User: The target is a bacterial FMN-binding domain-containing protein: MKTSPWALIPLAVISTSAHATAYLTVEQAQRTIFPGATFAATGQPNVWRTSNGGVFVVDRVVGKHEFITMAVGINANGSVKQIEIMDYRESYGYEVRDAAWRAQFVGKTANSQLELNADIKNISGATLSSKHVTDGVKRILRKYESSLKGG

The starting minibinder is: QESVAADLARSREIVEYIRAFNATGDPALKEEFRERFGYDLDDHSEEDVEDYEEDDAREEAAEAARRRRRQ

The predicted pose of the binder on its target:
């Protein structure tokens, strides 16, 4: 039978890495970003529609050397509800988890600049991680803008 | 436990792949990278090269400062 081994590389493959700190499961991130909502699977992996008309996305970006797993909650109007860092695997750059830094994404849309040192502050010594998280949020917003538009 | 030297060596290796792929477009470099690092080289951009240099310099300076405080 067919199961691509590297199609299974995603979120669950790496739960025991000596360098990893897994902070949130998908269910925990869902409850944190959209408290009280329910989540319906879509035809797209790691994407859910929320009962209040939004979208919840889990995706990965590379930080400096390893994957960062993040969740992005998008309101029905296309703005970021919040982001969460679910898993971070490196000794440096974990400051992207700081609530104050993540709060900068609230209200951003696919039309926002979403660029370090413009509308998102850099984190000294964590430029690669903060840049790649920021770029990932922008990519996710642009990818799922049409899903919200169509309904 | 991750030494600064090992972290910097990994950064240099990744930067070499970024530069080599930008220069050649050789798909074999992407296959090698995936086998070695476990993710797609396309997750990096050419601009990452400069950011590696800056982040690594700060990391190295922070380690040097820690050594001075140990007496």
């Amino acid at each position: 039978m067919k199961t691509s081994p590297w199609a299974l590389i995603p979120l669950a493959v790496i739960s025991t890495s000596a360098h990893a700190t897994a902070y949130l499961t998908v269910e925990q991130a869902q409850r944190t970003i959209f408290p009280g909502a329910t989540f319906a699977a879509t035809g797209q992996p790691n994407v859910w529609r929320t009962s209040n008309g939004g979208v919840f996305v889990v995706d990965r970006v590379v930080g400096k050397h390893e994957f960062i797993t993040m969740a992005v909650g998008i309101n029905a109007n296309g703005s970021v509800k919040q982001i969460e860092i679910m898993d971070y695997r490196e000794s440096y750059g974990y400051e992207v988890r700081d609530a104050a830094w993540r709060a900068q994404f609230v209200g951003k849309t696919a039309n926002s600049q979403l660029e370090l040192n413009a509308d998102i502050k850099n984190i000294s010594g964590a430029t690669l991680s903060s840049k790649h998280v920021t770029d990932g949020v922008k990519r996710i917003l642009r990818k799922y803008e049409s899903s919200l538009k169509g309904g | 436990q991750e030494s600064v030297a090992a972290d910097l060596a990994r950064s240099r290796e990744i930067v070499e792949y970024i530069r080599a792929f930008n220069a050649t477009g050789d798909p074999a470099l992407k296959e090698e990278f995936r086998e070695r690092f476990g993710y797609d080289l396309d997750d990096h951009s050419e601009e990452d090269v400069e950011d590696y240099e800056e982040d690594d310099a700060r990391e190295e300076a922070a380690e040097a400062a820690r050594r001075r405080r140990r007496q």

Where do they meet?

Model: Binder helix 1 and a loop surround target His65. Binder helix 3 lies along target Ser124 to His132, its acidic residues pairing with target Lys64 and Lys131. All structures and outcomes here come from prediction, without any binding measurements.

User: What do the binder mutations p.His44Leu and p.Glu59His do?

Model: Predicted binding is improved, and this mutant becomes the current lead. Glu59 forms a salt bridge with target Lys64 and touches Tyr92; His59 contacts both, hydrogen-bonding to Lys64 and also to the target's Gly125 backbone. Position 44 stays peripheral, so the new backbone bond may explain the gain, though neither mutation is tested alone.

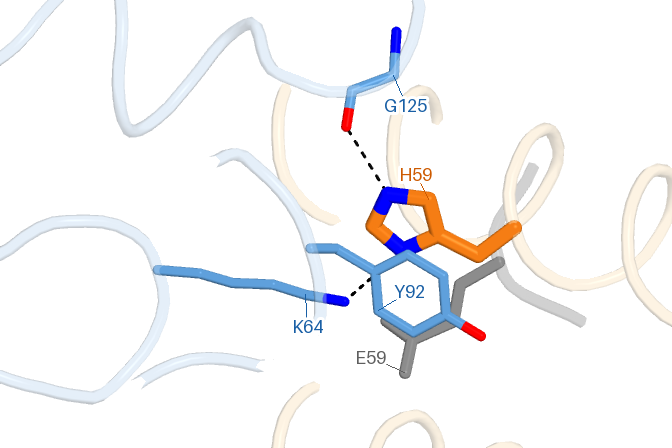
Binder p.Glu59His, old side chain gray and new orange, with target Lys64, Tyr92 and Gly125 in blue. These views use one predicted model apiece and draw its polar contacts as dashes; the discussion ignores those that don't recur across predictions.

User: Building on that, p.Asp51Trp and p.Tyr52Pro?

Model: Predicted binding is greatly reduced, with no reliable placement of the binder. Asp51 pairs with target Lys131, and Tyr52 bonds to the target's Lys64 backbone. Tryptophan lacks the charge, and proline probably disrupts helix 3.

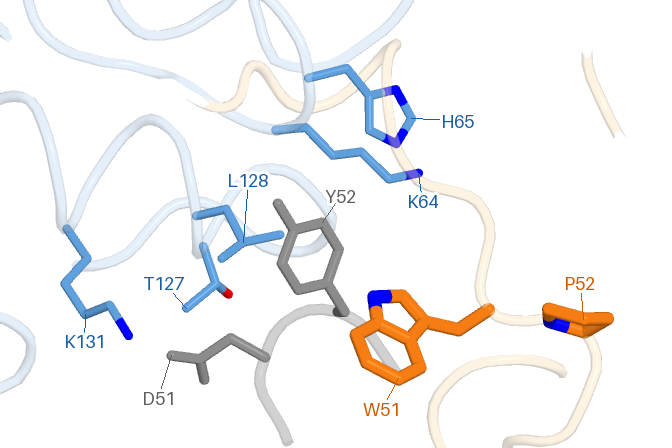
Mutations p.Asp51Trp and p.Tyr52Pro on the lead's pose, with target Lys64, Leu128 and Lys131.

User: And p.Tyr52Glu with p.Asp55His?

Model: They sharply reduce predicted binding, leaving the pose uncertain. Asp55 hydrogen-bonds to the backbone of target Thr127 and Leu128, apparently capping the start of a helix, where exposed amide groups suit a carboxylate. Histidine probably caps it poorly, and Tyr52's ring is lost too.

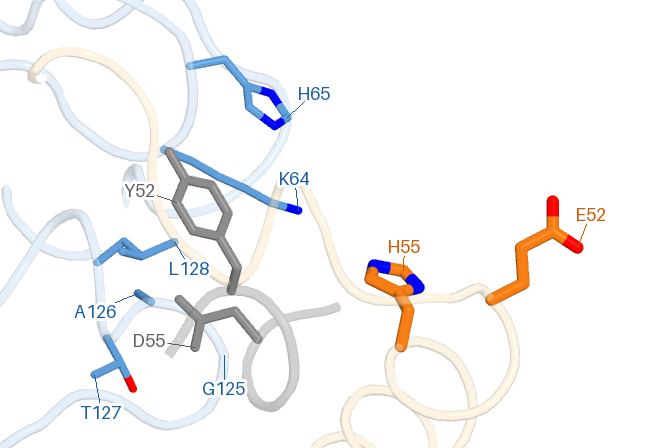
Mutations p.Tyr52Glu and p.Asp55His on the lead's pose, with target Lys64, Thr127 and Leu128.

User: What about p.Ser11Tyr and p.His59Ile?

Model: Predicted binding is much reduced, and no dependable complex emerges. Ser11 hydrogen-bonds to target His65, where tyrosine may be too bulky. Isoleucine's side chain cannot reproduce His59's hydrogen bonds.

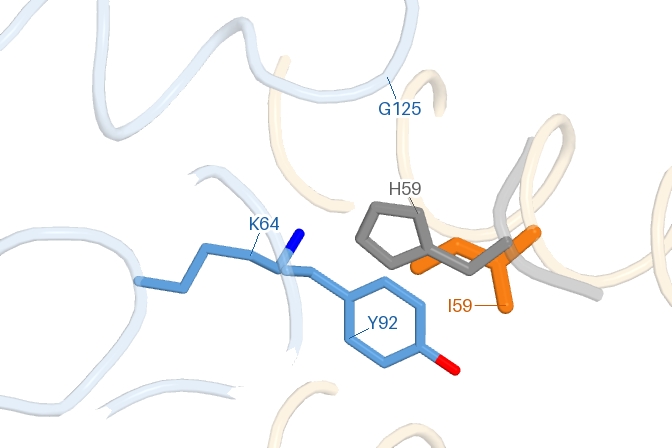
Mutation p.His59Ile beside target Lys64, Tyr92 and Gly125.

User: How do p.Asp7Glu and p.Arg10Ser fare?

Model: The reduction in predicted binding is large, and the new contacts are unresolved. Asp7 and Arg10 both touch target His65 while pairing with its neighbors Lys64 and Glu66, respectively. Serine removes one charge, and the longer glutamate may misplace the other.

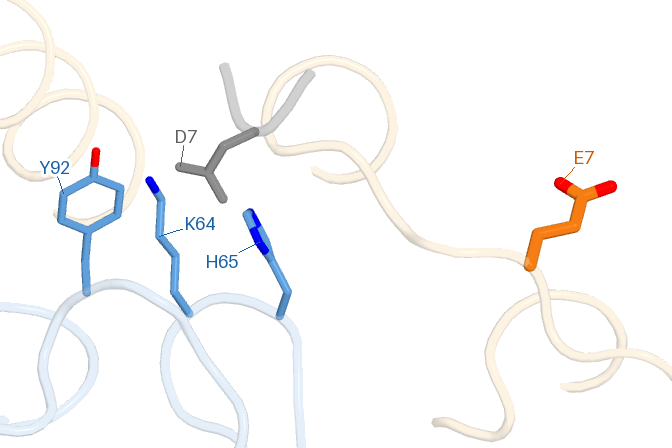
Mutation p.Asp7Glu on the lead's pose, with target Lys64, His65 and Tyr92.

User: What happens with p.Asp7Gln and p.Leu44Gln?

Model: Predicted binding is strongly reduced. Gln7 only grazes the target, losing Asp7's salt bridge to Lys64 and hydrogen bond to His65. Gln44 stays marginal, so position 7 is the likelier cause.

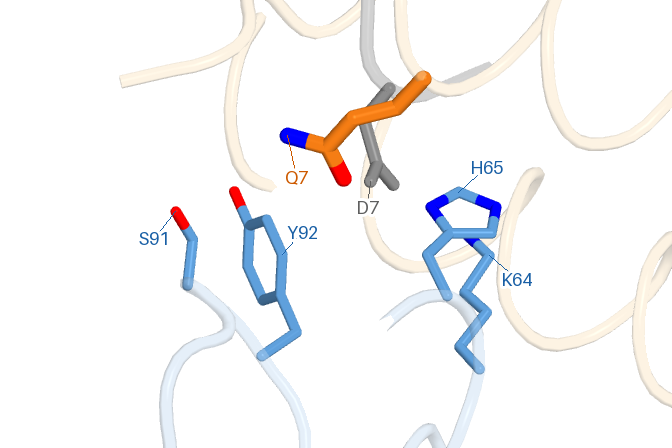
Mutation p.Asp7Gln near target Lys64, His65, Ser91 and Tyr92.

User: How about p.Asp43Asn and p.Glu47Gln?

Model: Predicted binding is far reduced, without a trustworthy pose. Asp43 rests against target Val62, and Glu47 only brushes target Lys131. These modest contacts do not explain so large an effect.

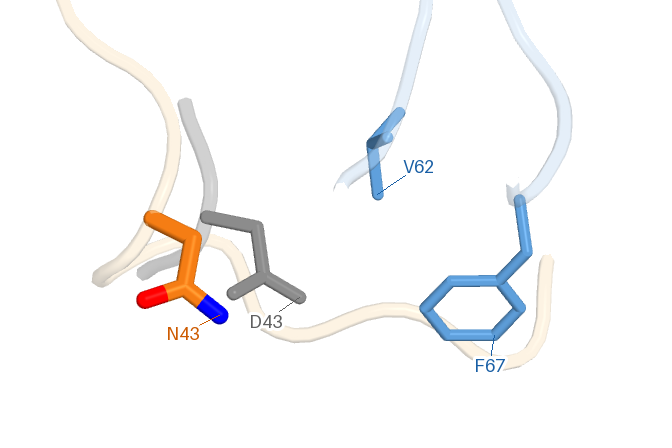
Mutation p.Asp43Asn on the lead's pose, with target Val62 and Phe67.

User: What do p.Arg10Tyr and p.Asp43His give?

Model: Greatly reduced predicted binding, with the binder's position in doubt. Tyrosine cannot replace Arg10's salt bridge to target Glu66, and histidine may fit poorly beside target Val62.

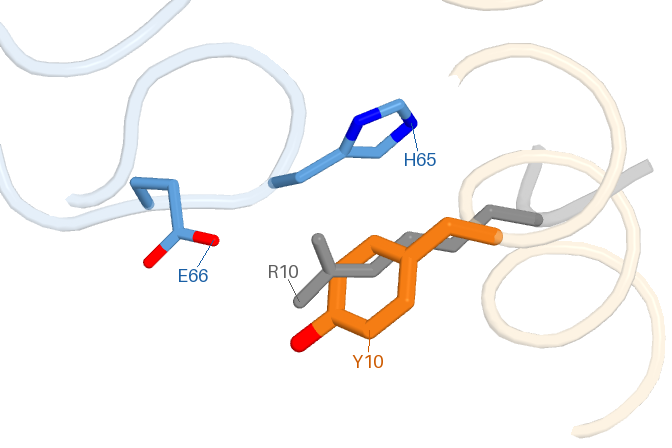
Mutation p.Arg10Tyr on the lead's pose, with target His65 and Glu66.

User: And p.Asp7Glu paired with p.Leu44Phe?

Model: This greatly reduces predicted binding. Phe44 settles against target Val62, but Glu7 bonds to target Ser91 instead of Lys64, and binder Ser11 and Asp55 each lose a hydrogen bond. Side-chain length at position 7 may matter alongside charge.

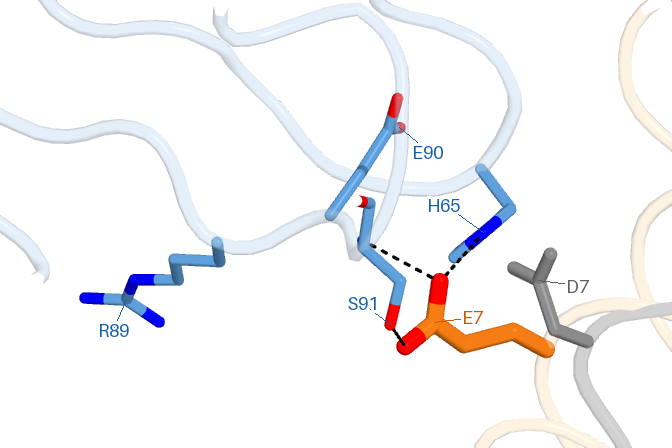
Mutation p.Asp7Glu near target His65 and Ser91, with the lead overlaid on the new pose.

User: What of p.Glu47His and p.Asp48Lys?

Model: Predicted binding is heavily reduced. The binder shifts, and neither new residue holds a lasting contact. Glu47 is peripheral, but Asp48 pairs with target Lys131 and bonds to His132, so reversing its charge plausibly turns attraction into repulsion.

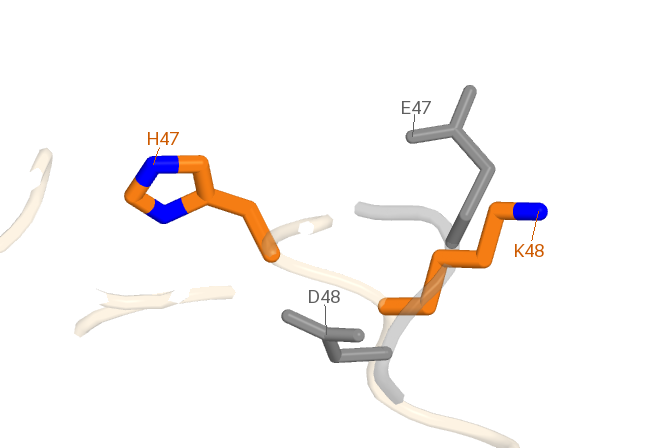
Mutations p.Glu47His and p.Asp48Lys, with the lead overlaid on the new pose and no target residue near enough to draw.

User: What about p.Ile14Asp with p.Asp48His?

Model: Predicted binding is sharply reduced, and the complex cannot be modelled reliably. Aspartate puts a charge where hydrophobic Ile14 meets target His65, while His48 presumably forfeits the salt bridge to target Lys131. Either could be responsible.

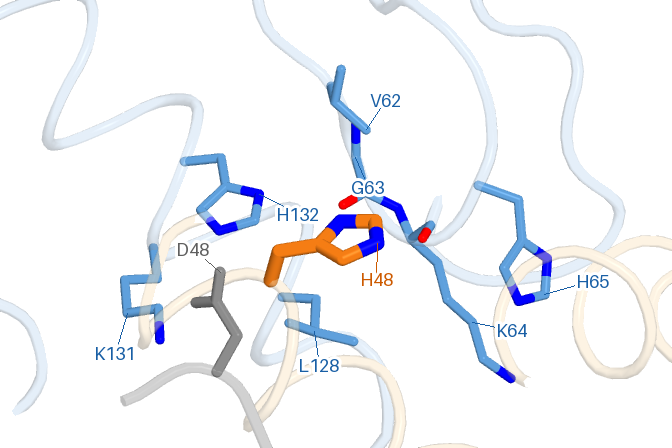
Mutation p.Asp48His on the lead's pose, with target Leu128, Lys131 and His132.

User: And p.Tyr39Ala with p.Asp48Glu?

Model: This mutant has much reduced predicted binding and no settled pose. Tyr39 covers target Val62, His65 and Phe67, a patch alanine is probably too small to fill. Glu48 keeps the charge, though its extra length may also hurt.

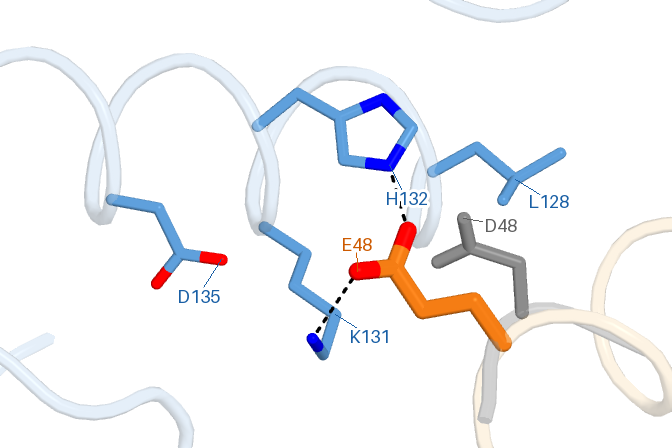
Mutation p.Asp48Glu beside target Leu128, Lys131, His132 and Asp135.

User: How do p.Glu54Asp and p.Asp55Met fare?

Model: They strongly reduce predicted binding, leaving the new contacts unknown. Glu54 hardly reaches target Thr127, so the likelier cause is losing Asp55's helix cap, which methionine cannot supply.

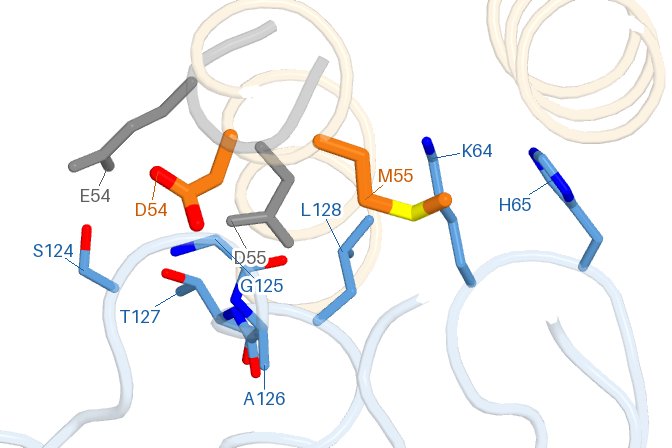
Mutations p.Glu54Asp and p.Asp55Met on the lead's pose, with target Ser124 through Leu128.

User: What happens with p.Tyr39Phe and p.Arg58His?

Model: Predicted binding is improved, and both mutations join the current lead. Phe39 still covers target Val62, His65 and Phe67, without tyrosine's bond to the His65 backbone. His58 keeps arginine's contacts with target Ser124 and Gly125. Elsewhere, binder Ser11 loses its bond to His65, and binder His59 lets go of Lys64. The contacts do not explain the gain, but they suggest the ring at 39 matters more than its hydroxyl.

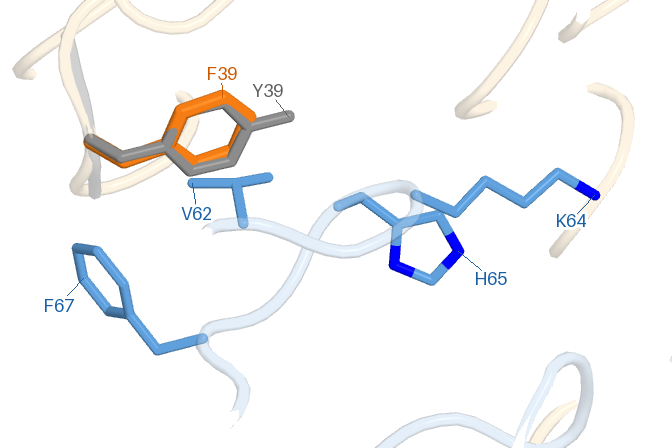
Mutation p.Tyr39Phe near target Val62, His65 and Phe67, with the earlier binder overlaid on the new pose.

User: From there, p.Glu47Ile and p.His59Arg?

Model: Predicted binding is reduced. Arg59 still touches target Tyr92 but loses the Gly125 backbone bond and brings a positive charge near target Lys64, probably repelling it. Position 47 remains marginal.

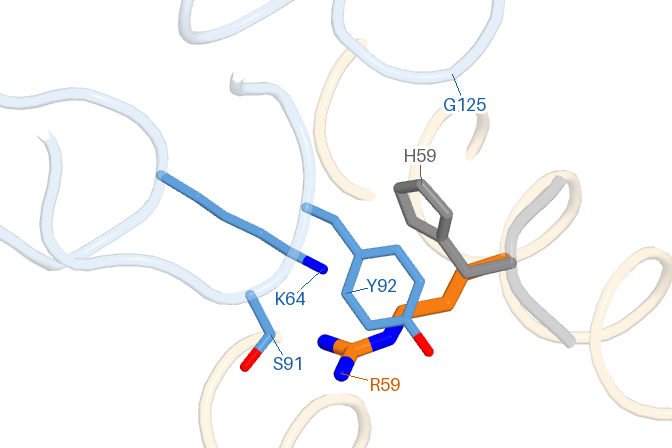
Mutation p.His59Arg beside target Lys64, Tyr92 and Gly125.

User: What of p.Glu2Arg and p.Val4Leu?

Model: Predicted binding is essentially unchanged, so the current lead stays. Arg2 gains a salt bridge to target Glu66 and a backbone bond to target Ser91, but binder Arg10 loses its own bridge to Glu66, perhaps an even trade. Leu4, like valine, only skims target Tyr92.

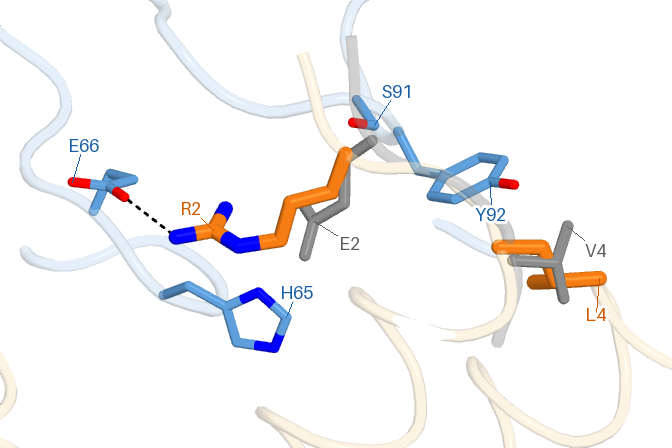
Mutations p.Glu2Arg and p.Val4Leu near target Glu66, Ser91 and Tyr92, with the lead overlaid on the new pose.

User: And p.Val4Phe with p.Asp51Leu?

Model: They leave predicted binding about the same and are not kept. Phe4 now lies against target Tyr92. Leu51 loses the salt bridge to target Lys131 but touches it along with Thr127 and Leu128. Either that charge is dispensable or the added packing offsets its loss.

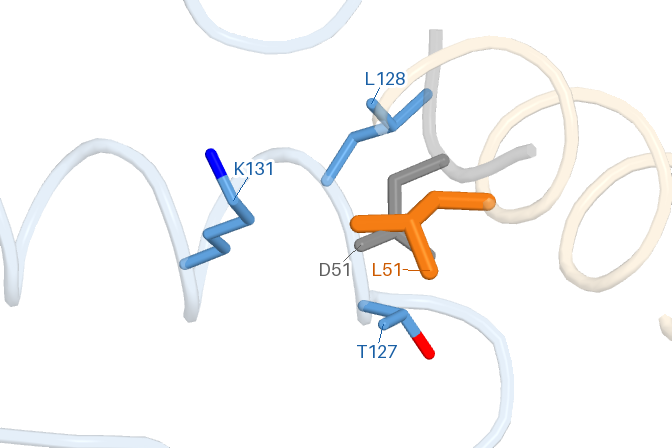
Mutation p.Asp51Leu beside target Thr127, Leu128 and Lys131.

User: What do p.Tyr52Gln and p.Arg70Tyr do?

Model: Predicted binding is greatly reduced. Gln52 still touches target Lys64 and Leu128 but loses the Lys64 backbone bond. The binder shifts, and its Asp56 no longer pairs with Lys64. Position 70 holds no stable contact either way, which points to the loss of Tyr52.

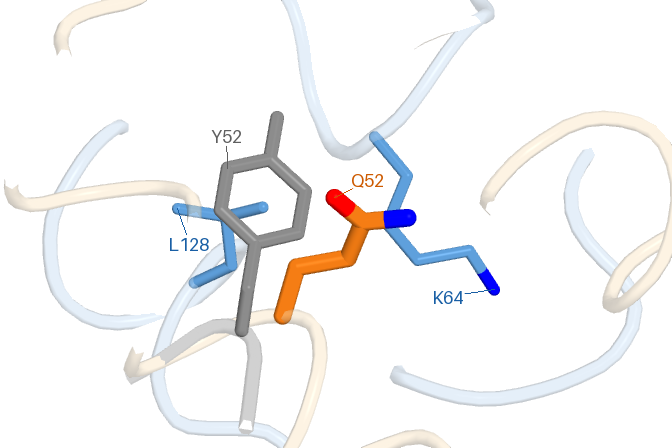
Mutation p.Tyr52Gln beside target Lys64 and Leu128.

User: How about p.Asp7Ser and p.Asp48Asn?

Model: This pair reduces predicted binding. Ser7 hydrogen-bonds to target Lys64, and Asn48 keeps the contacts with target Leu128 and His132, but both salt bridges disappear, as does Asp7's bond to target His65. Neutral hydrogen bonds seem an incomplete substitute for these charges.

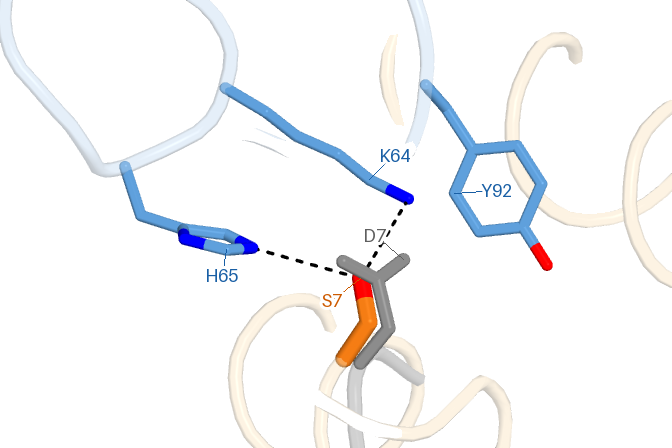
Mutation p.Asp7Ser near target Lys64, His65 and Tyr92.

User: Which design comes out best?

Model: The one carrying p.Tyr39Phe, p.His44Leu, p.Arg58His and p.Glu59His, whose predicted binding is greatly improved over the start, with a confidently modelled interface: QESVAADLARSREIVEYIRAFNATGDPALKEEFRERFGFDLDDLSEEDVEDYEEDDAHHEAAEAARRRRRQ

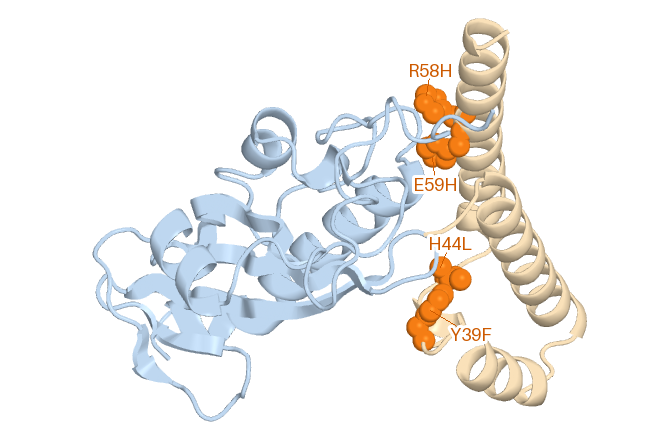
The final complex, target pale blue and binder pale orange, with the mutated side chains as orange spheres.

User: What does this target want from a binder?

Model: The predictions favor short acidic side chains at specific places: binder Asp7 and Asp56 facing target Lys64, Asp48 beside target Lys131 and His132, and Asp55 capping the target helix at Thr127. They also favor aromatic rings, with binder Phe39 over target Val62, His65 and Phe67, and Tyr52 spanning target Lys64 and Leu128. Binder Arg10 and Ile14 flank target His65, the arginine also pairing with Glu66, while histidines at binder positions 58 and 59 suit the target's Ser124 and Gly125 loop.

Binder positions 2, 4 and 51 appear more tolerant. The predictions disfavor positive charges near the target's lysines, neutralizing or lengthening the key aspartates, and removing the rings at 39 or 52. Because the mutations come in pairs, each single-position preference remains an inference.